Designing an antibody fragment against Hfq

The target is Hfq, a bacterial RNA-binding protein. The binder, an antibody Fv, sits on a stretch of its strands and loops and on a neighboring helix.

Target sequence: MNNKGHLLQDPFLNALRKEHVPVSIYLVNGIKLQGNIYSFDQYVVLLKNTVTQMVYKHAISTIVPSRPMTLNLQNPDMERDEV

Starting design: VH: DVQLQESGPSLVKPSQTLSLTCSVTGDSIADDYWSWIRKFPGNRLEYMGYVDDEGDPEYNPSLKSRISITRDTSKNQYYLDLNSVTTEDTATYYCANLIHGYWGQGTLVTVSA VL: DIVLTQSPATLSVTPGNSVSLSCRASQSIGELLHWYQQKSHESPRLLIKFAKLLVSGIPSRFSGSGSGTDFTLSINSVETEDFGMYFCQQLTQTPYTFGGGTKLEIK

This is the structural model for those sequences.
Amino acid sequence: MNNKGHLLQDPFLNALRKEHVPVSIYLVNGIKLQGNIYSFDQYVVLLKNTVTQMVYKHAISTIVPSRPMTLNLQNPDMERDEV
Amino acid sequence: DVQLQESGPSLVKPSQTLSLTCSVTGDSIADDYWSWIRKFPGNRLEYMGYVDDEGDPEYNPSLKSRISITRDTSKNQYYLDLNSVTTEDTATYYCANLIHGYWGQGTLVTVSA
Amino acid sequence: DIVLTQSPATLSVTPGNSVSLSCRASQSIGELLHWYQQKSHESPRLLIKFAKLLVSGIPSRFSGSGSGTDFTLSINSVETEDFGMYFCQQLTQTPYTFGGGTKLEIK
């Protein structure tokens, strides 16, 4: 698992959580989960629909928001870029 | 570090409203879920409810006719009101964030004539 | 409501020995279970989050296992500071619920 893709997860996850954006989470084993980001920490993401599901961050392949959302100023793609 | 501290009366008379305040430091309450829990004599823990990241409460159905949980993000505080108390409401009351496992120190409230 | 049944109710142990505490859920809760320690006159202290993840600052002699309905908290080489109450708590749905507790006491 390439953990470098996860360097950007906390600001992204936090924006999804705060804005209540429905997401699809694709796992590395091909399973798709759907819901809202309820909470997360350094190891897990809690995905809520009718019940809460726990997903290990290292098992996530892709998180797809259902709609455009606003990120804060700490854009994950802005590392070392001049502005 | 997140810290929670309960405050309020330690003695309440039957039929009155029990009112408690939780003061939170080290993080904003505005973007998370904040709960009240009580521990009865005999070590039974009961979840009472939470207020969510939008200020909307959800209550344990066992209490929902008597309970109110609210917040004030400008003071970084959230509150418990429990109406029409009886001696069976005597317990240690905790504020907590149950997802992350942050708990206050607890405050013993005795309901007695 | 999801019922959490902890066993045994009381566990007497000589310091230095190892113990296991059980928590069973009335329906599957995945890994959405926390383990707490509570000593007399203290608030609950989170030991294990999400069934298996040791909380920072908790001694490595504590560990958690299980998923679905059956969960175990293990303490290797119990120390005198470990005596007290242990509770499990489920996080899958409200109302959140707690087990009845296991009292760990000196033999």
């Amino acid at each position: 698992m390439n953990n470098k893709g996860h360097l950007l997860q906390d600001p992204f996850l936090n924006a999804l959580r705060k804005e209540h954006v429905p997401v699809s989470i694709y796992l590395v084993n091909g399973i798709k989960l759907q819901g809202n980001i309820y909470s997360f920490d350094q190891y897990v993401v809690l995905l809520k629909n009718t019940v809460t599901q726990m997903v290990y961050k290292h098992a996530i392949s892709t998180i797809v928001p259902s709609r455009p959302m606003t990120l804060n100023l700490q854009n994950p793609d802005m590392e070392r870029d001049e502005v | 570090d997140v810290q929670l501290q309960e405050s309020g009366p330690s003695l309440v008379k039957p039929s009155q409203t029990l009112s408690l305040t939780c003061s939170v430091t080290g993080d904003s309450i505005a973007d998370d879920y904040w709960s009240w829990i009580r521990k009865f004599p005999g070590n039974r823990l009961e979840y009472m409810g939470y207020v969510d990241d939008e200020g909307d409460p959800e209550y344990n159905p066992s209490l929902k006719s008597r309970i109110s949980i609210t917040r004030d993000t400008s003071k970084n505080q959230y509150y418990l009101d429990l109406n029409s108390v009886t001696t069976e409401d005597t317990a240690t009351y905790y504020c907590a964030n149950l997802i992350h496992g942050y708990w206050g120190q607890g405050t013993l409230v005795t309901v007695s004539a | 409501d999801i019922v959490l049944t902890q066993s045994p109710a009381t566990l007497s142990v000589t310091p230095g020995n190892s113990v296991s505490l059980s928590c069973r859920a009335s329906q599957s809760i995945g890994e959405l279970l926390h383990w707490y320690q509570q000593k007399s006159h203290e608030s609950p202290r989170l030991l294990i989050k999400f069934a298996k993840l040791l909380v920072s600052g908790i001694p490595s002699r504590f560990s958690g296992s299980g998923s679905g309905t059956d969960f175990t908290l293990s303490i290797n080489s119990v120390e005198t500071e470990d005596f007290g109450m242990y509770f499990c708590q489920q996080l899958t749905q409200t109302p959140y619920t707690f087990g009845g507790g296991t009292k760990l006491e000196i033999k």

The site combines a hydrophobic patch (Val44, Leu46, Met54) with tyrosines (Tyr38, Tyr43, Tyr56) and polar or charged residues such as Lys18, Asp41 and Thr52. Numbering runs sequentially along each chain, not by an antibody scheme. All structures and binding effects here are computed predictions, not laboratory measurements.

Problem 1. Heavy-chain Asp31 forms a salt bridge with target Lys18, and light-chain Thr92 hydrogen-bonds through its backbone to target Thr52. Suppose Asp31 to Tyr and Thr92 to Leu are present. Does binding become poorer?

Solution. No, it is predicted to be better, and this variant becomes the working design. Tyr31 gives up the salt bridge but still rests against Lys18, while Leu92 keeps the backbone bonds and adds contact with target Val51. The added hydrophobic packing may explain the gain, though neither mutation is tested alone.

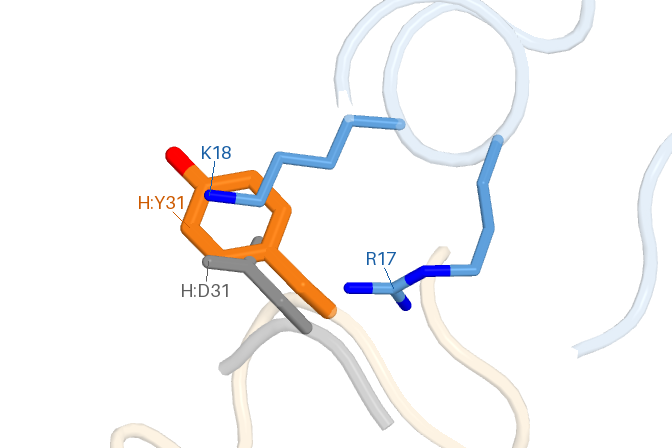
Heavy-chain Asp31 to Tyr, with the old side chain gray, the new one orange, and target Arg17 and Lys18 blue. Here and below, any dashes link polar atoms that lie close in one sampled model; the discussion ignores those that don't recur across predictions.

Problem 2. Light-chain Tyr96 hydrogen-bonds to target Tyr38. Would you expect Tyr96 to Gly to help the binder engage?

Solution. No, it is expected to hinder engagement, so Tyr96 stays. Glycine makes no lasting contact, and heavy-chain Ile99 loses target Leu46. The tyrosine probably supports nearby packing as well as supplying its own bond.

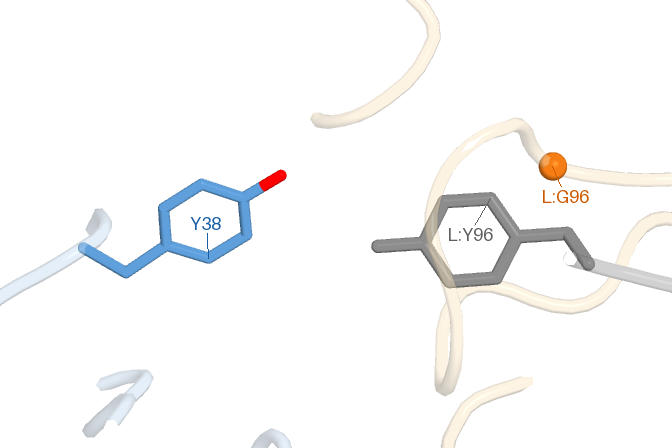
Light-chain Tyr96 to Gly, beside target Tyr38.

Problem 3. Light-chain Leu32 lies against target Thr52 and Met54. Suppose Leu32 to His is introduced. What happens to binding?

Solution. It is predicted to weaken sharply, and the mutation is dropped. No reliable bound arrangement emerges, so there are no contacts to read. A polar ring may be a poor partner for the greasy methionine.

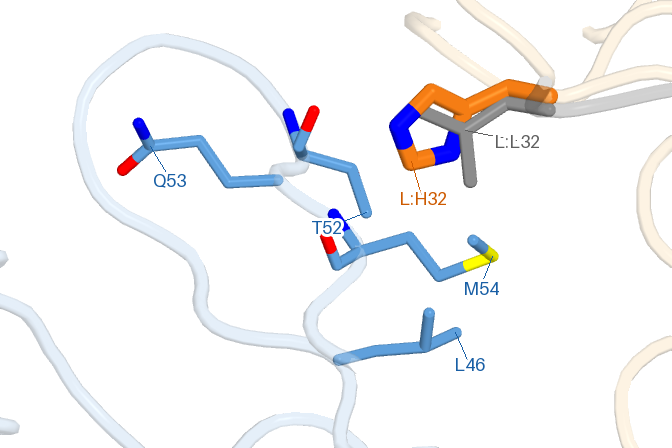
Light-chain Leu32 to His, overlaid on the earlier pose, with target Leu46, Thr52, Gln53 and Met54.

Problem 4. Light-chain Phe50 covers target Val44, Leu46 and Met54, and light-chain Leu53 meets target Tyr56. Do Phe50 to Leu and Leu53 to Ile weaken or strengthen binding?

Solution. They weaken predicted binding and are not kept. The binder shifts, Leu50 misses Val44, and Ile53 leaves Tyr56 and only grazes Val44. Light-chain Leu91 gains a backbone bond to target Thr52, but other packing is lost. The new pair seems to cover the patch less fully.

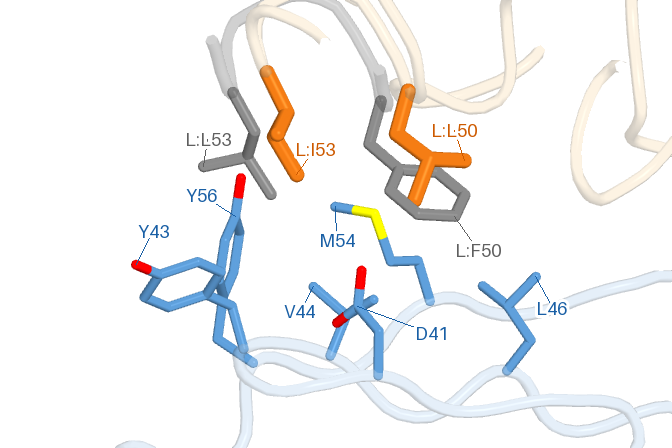
Light-chain Phe50 to Leu and Leu53 to Ile, with target residues including Val44, Leu46, Met54 and Tyr56.

Problem 5. Heavy-chain His100 hydrogen-bonds to target Ser39. With His100 to Arg, does the design become a poorer binder?

Solution. No, it is predicted to be about as good, and the working design retains His100. Arginine bonds to the backbone of target Phe40 instead, apparently an even trade.

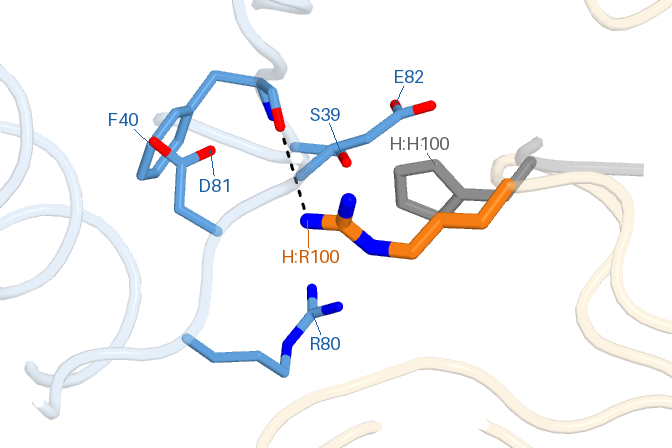
Heavy-chain His100 to Arg, with target residues including Ser39 and Phe40.

Problem 6. Heavy-chain Tyr31 rests on target Lys18, and light-chain Leu92 on target Val51. Should Tyr31 to Asp and Leu92 to His help engagement?

Solution. No, modelled engagement suffers, and both are discarded. Asp31 restores the salt bridge, and His92 still touches Val51 and bonds to target Thr52, so the contacts do not explain the decline. Perhaps an exposed salt bridge is worth little, or histidine suits valine less well than leucine does.

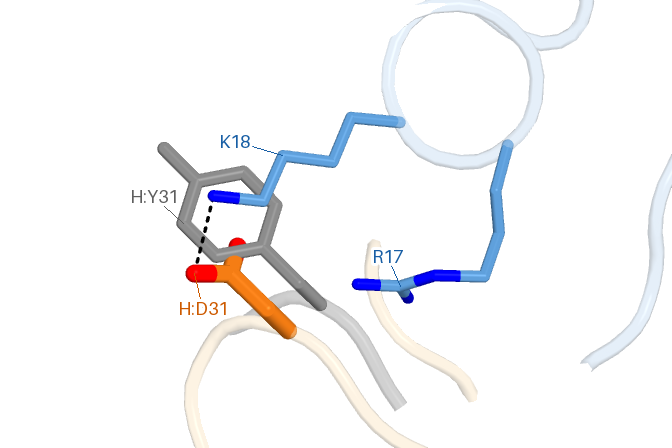
Heavy-chain Tyr31 to Asp, beside target Arg17 and Lys18.

Problem 7. Heavy-chain Glu54 touches target His20, and light-chain Lys52 lies against target Tyr56. What happens to binding with Glu54 to Thr and Lys52 to Tyr?

Solution. Predicted binding falls steeply, so neither is kept. The binder cannot be placed with confidence. Long, flexible side chains may fit these spots better, but the trial cannot show which mutation is responsible.

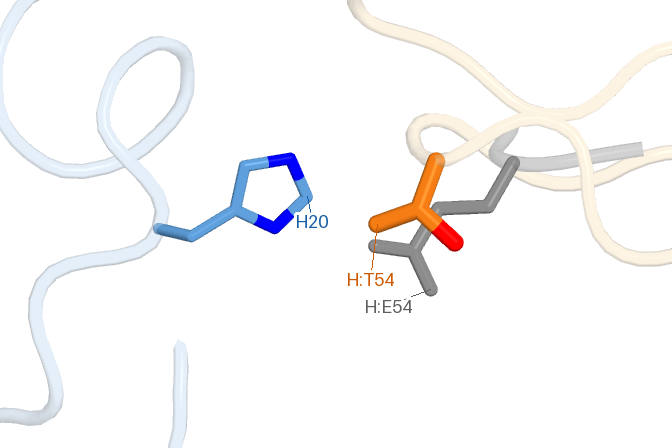
Heavy-chain Glu54 to Thr, beside target His20.

Problem 8. Heavy-chain Ile99 packs against target Tyr38 and Leu46, while heavy-chain His100 bonds to target Ser39. Do Ile99 to Gln and His100 to Asp weaken or strengthen binding?

Solution. They greatly weaken computed binding and are dropped. No dependable complex is predicted. A polar amide against hydrophobic residues could be costly, as could the new negative charge next to it.

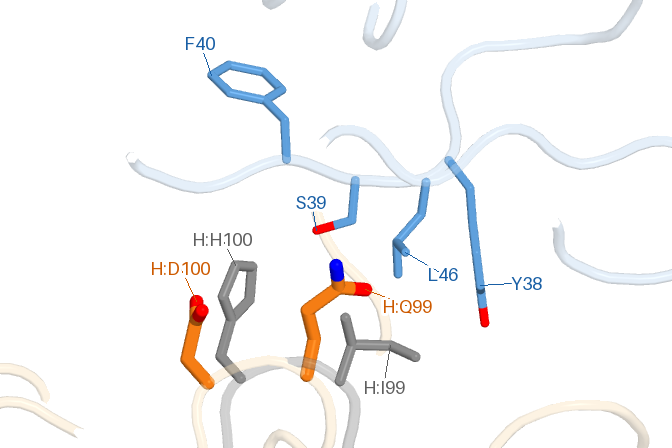
Heavy-chain Ile99 to Gln and His100 to Asp, overlaid on the earlier pose, with target Tyr38, Ser39, Phe40 and Leu46.

Problem 9. Light-chain Leu32 contacts target Thr52 and Met54, while light-chain Leu54 has no stable target contact. Suppose Leu32 to Ile and Leu54 to Asp are present. Is the binder poorer?

Solution. No, it is predicted to be better, and both join the working design. Ile32 keeps the same partners, and Asp54 brushes target Tyr43. Light-chain Lys49 gains a hydrogen bond to target Gln42 and packing against Tyr43, and heavy-chain Tyr33 reaches target Lys48, although light-chain Lys52 leaves target Tyr56. The benefit may be indirect, and could come from either mutation.

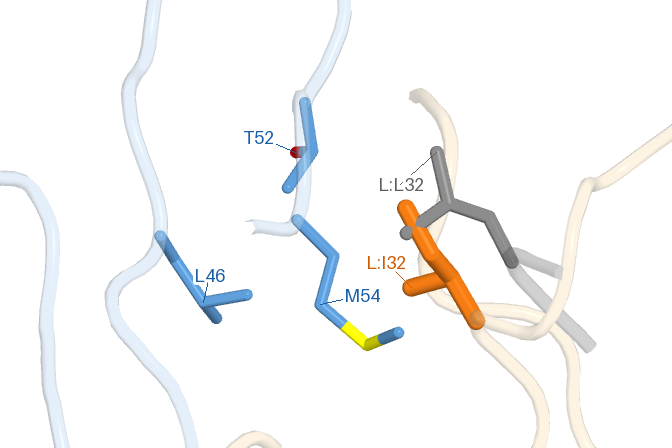
Light-chain Leu32 to Ile, with target Leu46, Thr52 and Met54.

Problem 10. Heavy-chain Leu98 makes no persistent contact with the target. Would you expect Leu98 to Asp to help engagement?

Solution. Yes, it is predicted to help, and it is carried forward. Asp98 also lacks a lasting contact, but heavy-chain Ile99 now meets target Ser39, and light-chain Tyr96 bonds to target Lys48. Aspartate may adjust its loop so that nearby residues fit better.

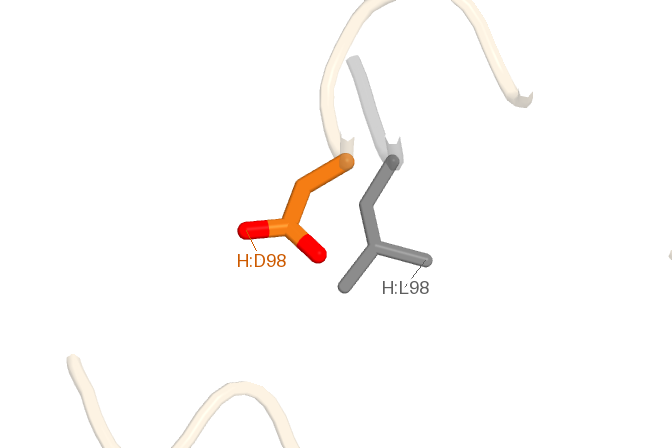
Heavy-chain Leu98 to Asp, with no target residue near enough to draw.

Problem 11. Light-chain Glu31 lies on target Met54 and hydrogen-bonds to target Tyr56, while light-chain Asp54 skims target Gln42 and Tyr43. What happens if Glu31 to Ile and Asp54 to Trp are introduced?

Solution. Binding is expected to weaken greatly, so both acidic residues stay. The variant has no trustworthy placement. Isoleucine cannot supply glutamate's hydrogen bond and tryptophan may crowd its surroundings, and either could account for the loss.

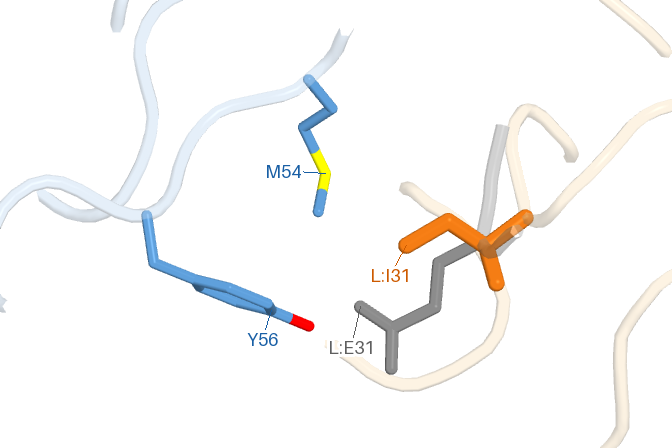
Light-chain Glu31 to Ile, with target Met54 and Tyr56.

Problem 12. Light-chain Leu92 touches target Val51 and bonds through its backbone to target Thr52. Does Leu92 to Tyr weaken or strengthen binding?

Solution. It weakens predicted binding, and Leu92 remains. Tyr92 still meets Val51 but keeps only the backbone-to-backbone pairing with Thr52. Heavy-chain Ile99 and His100 lose target Ser39, and light-chain Lys49 loses target Gln42. The larger ring probably nudges the wider interface out of position.

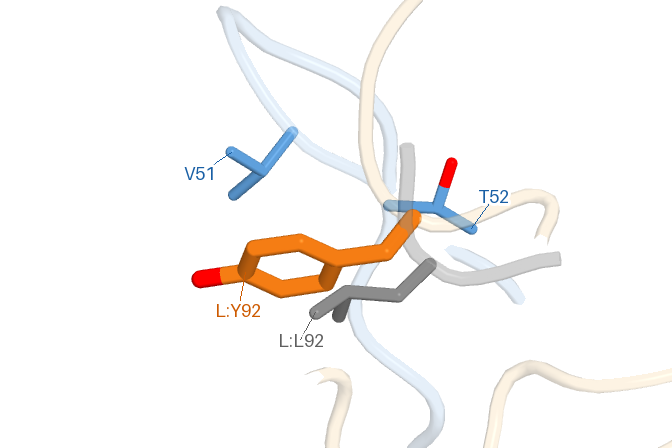
Light-chain Leu92 to Tyr, beside target Val51 and Thr52.

Problem 13. Light-chain Ile32 sits against target Thr52 and Met54, and light-chain Asp54 lightly touches target Gln42 and Tyr43. With Ile32 to Leu and Asp54 to Leu, does the binder become poorer?

Solution. Yes, it is predicted to be much poorer, and the reversal is rejected. Leu32 loses Met54, and Leu54 has no lasting contact. Light-chain Lys49 lets go of Gln42 and Tyr43, and light-chain Leu92 loses some bonding to Thr52. This supports the idea that the Ile32 and Asp54 pair helps position Lys49.

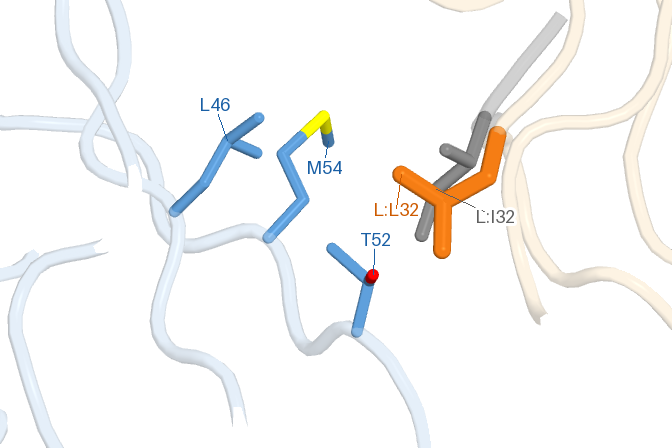
Light-chain Ile32 to Leu, with target Leu46, Thr52 and Met54.

Problem 14. Light-chain Leu53 packs against target Tyr43 and Tyr56. Should Leu53 to Val help engagement?

Solution. No, it is predicted to hinder engagement severely and is not kept. Val53 reaches only Tyr43. Light-chain Lys49 loses target Gln42 and Tyr43, and heavy-chain His100 loses target Ser39. Valine seems too short to span the tyrosines, and because isoleucine also misses Tyr56 in trial 4, branching may matter too.

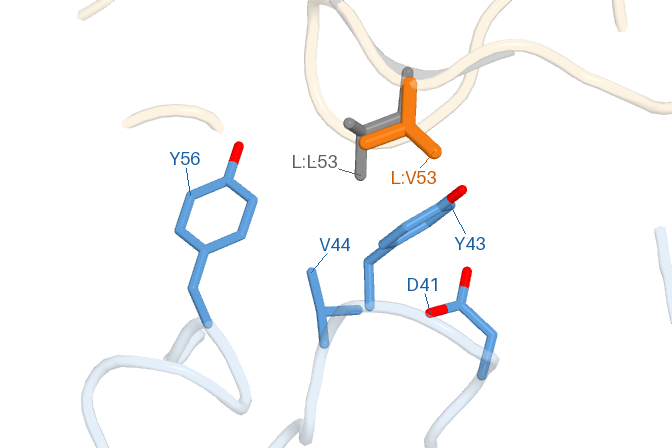
Light-chain Leu53 to Val, with target Asp41, Tyr43, Val44 and Tyr56.

Problem 15. Heavy-chain Tyr31 contacts target Arg17 and Lys18, and light-chain Leu92 contacts target Val51 and Thr52. What do Tyr31 to Trp and Leu92 to Asn do to binding?

Solution. Computed binding drops a great deal, and both are set aside. Trp31 keeps the same partners, while Asn92 holds Thr52 but loses Val51. Heavy-chain Tyr33 leaves target Lys48, and light-chain Ile32 gains target Gln53. Losing hydrophobic cover on Val51 is a plausible cause, though tryptophan's bulk may contribute.

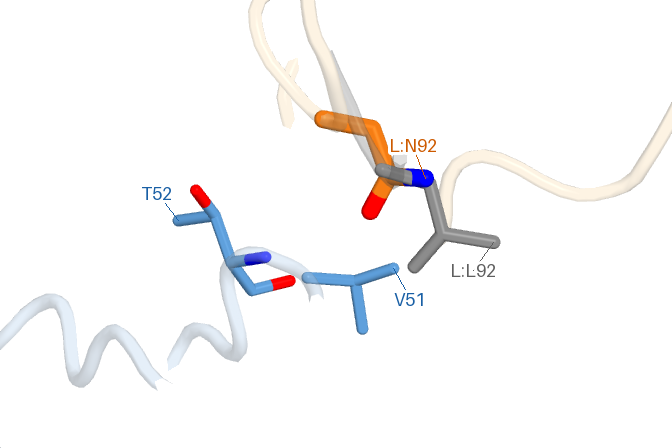
Light-chain Leu92 to Asn, beside target Val51 and Thr52.

Problem 16. Heavy-chain Tyr31 meets target Arg17 and Lys18, and the backbone of light-chain Leu91 bonds to target Thr52. Do Tyr31 to Phe and Leu91 to Val weaken or strengthen binding?

Solution. They weaken modelled binding, leaving the working design unchanged. Phe31 preserves its contacts, but Val91 loses its bond. Light-chain Ile32 and Leu92 lose packing against target Thr52 and Val51 respectively, and heavy-chain Tyr33 loses target Lys48. Valine, branching close to the backbone, may distort its loop, although the missing tyrosine hydroxyl could also matter.

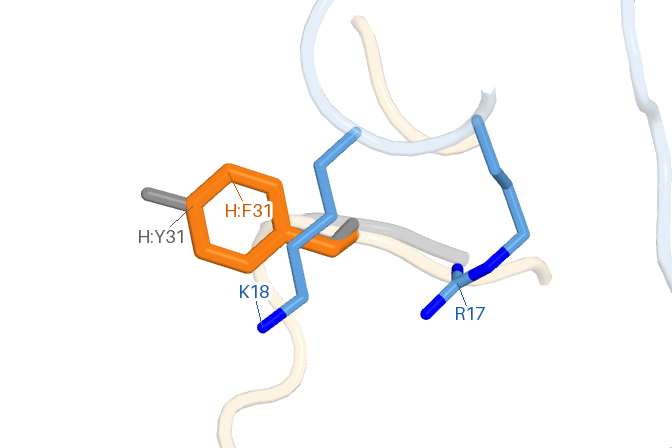
Heavy-chain Tyr31 to Phe, beside target Arg17 and Lys18.

The best design is the one from trial 10. It carries heavy-chain Asp31 to Tyr and Leu98 to Asp, with light-chain Leu32 to Ile, Leu54 to Asp and Thr92 to Leu. It is predicted to bind far better than the starting design, with moderate confidence in the modelled interface.

Final design: VH: DVQLQESGPSLVKPSQTLSLTCSVTGDSIAYDYWSWIRKFPGNRLEYMGYVDDEGDPEYNPSLKSRISITRDTSKNQYYLDLNSVTTEDTATYYCANDIHGYWGQGTLVTVSA VL: DIVLTQSPATLSVTPGNSVSLSCRASQSIGEILHWYQQKSHESPRLLIKFAKLDVSGIPSRFSGSGSGTDFTLSINSVETEDFGMYFCQQLLQTPYTFGGGTKLEIK

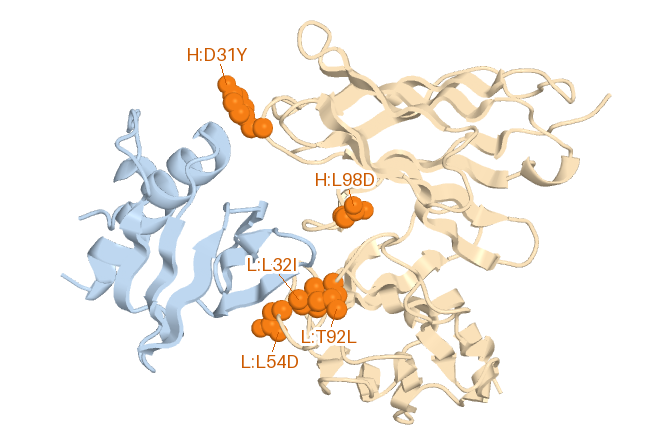
The final complex, with the target pale blue, the binder pale orange, and side chains that differ from the start as orange spheres.

Against Hfq, the predictions favor closely fitting hydrophobic side chains over the strands and adjoining loops. Light-chain Phe50 covers target Val44, Leu46 and Met54, and light-chain Ile32 also meets Met54. Light-chain Leu53 spans target Tyr43 and Tyr56, light-chain Leu92 covers target Val51, and heavy-chain Ile99 lies on target Tyr38 and Leu46.

Around this packing they favor polar partners: light-chain Glu31 for target Tyr56, light-chain Lys49 for target Asp41 and Gln42, light-chain Tyr96 for target Tyr38 and Lys48, and histidine or arginine at heavy-chain position 100. The backbones of light-chain Leu91 and Leu92 hold target Thr52. Heavy-chain Asp98 appears to help indirectly, while heavy-chain Tyr31 and light-chain Ile32 and Asp54 are supported only by paired mutations.

The predictions argue against putting polar groups at the hydrophobic positions, shortening light-chain Leu53, removing the side chain of light-chain Tyr96, or enlarging light-chain Leu92 to tyrosine.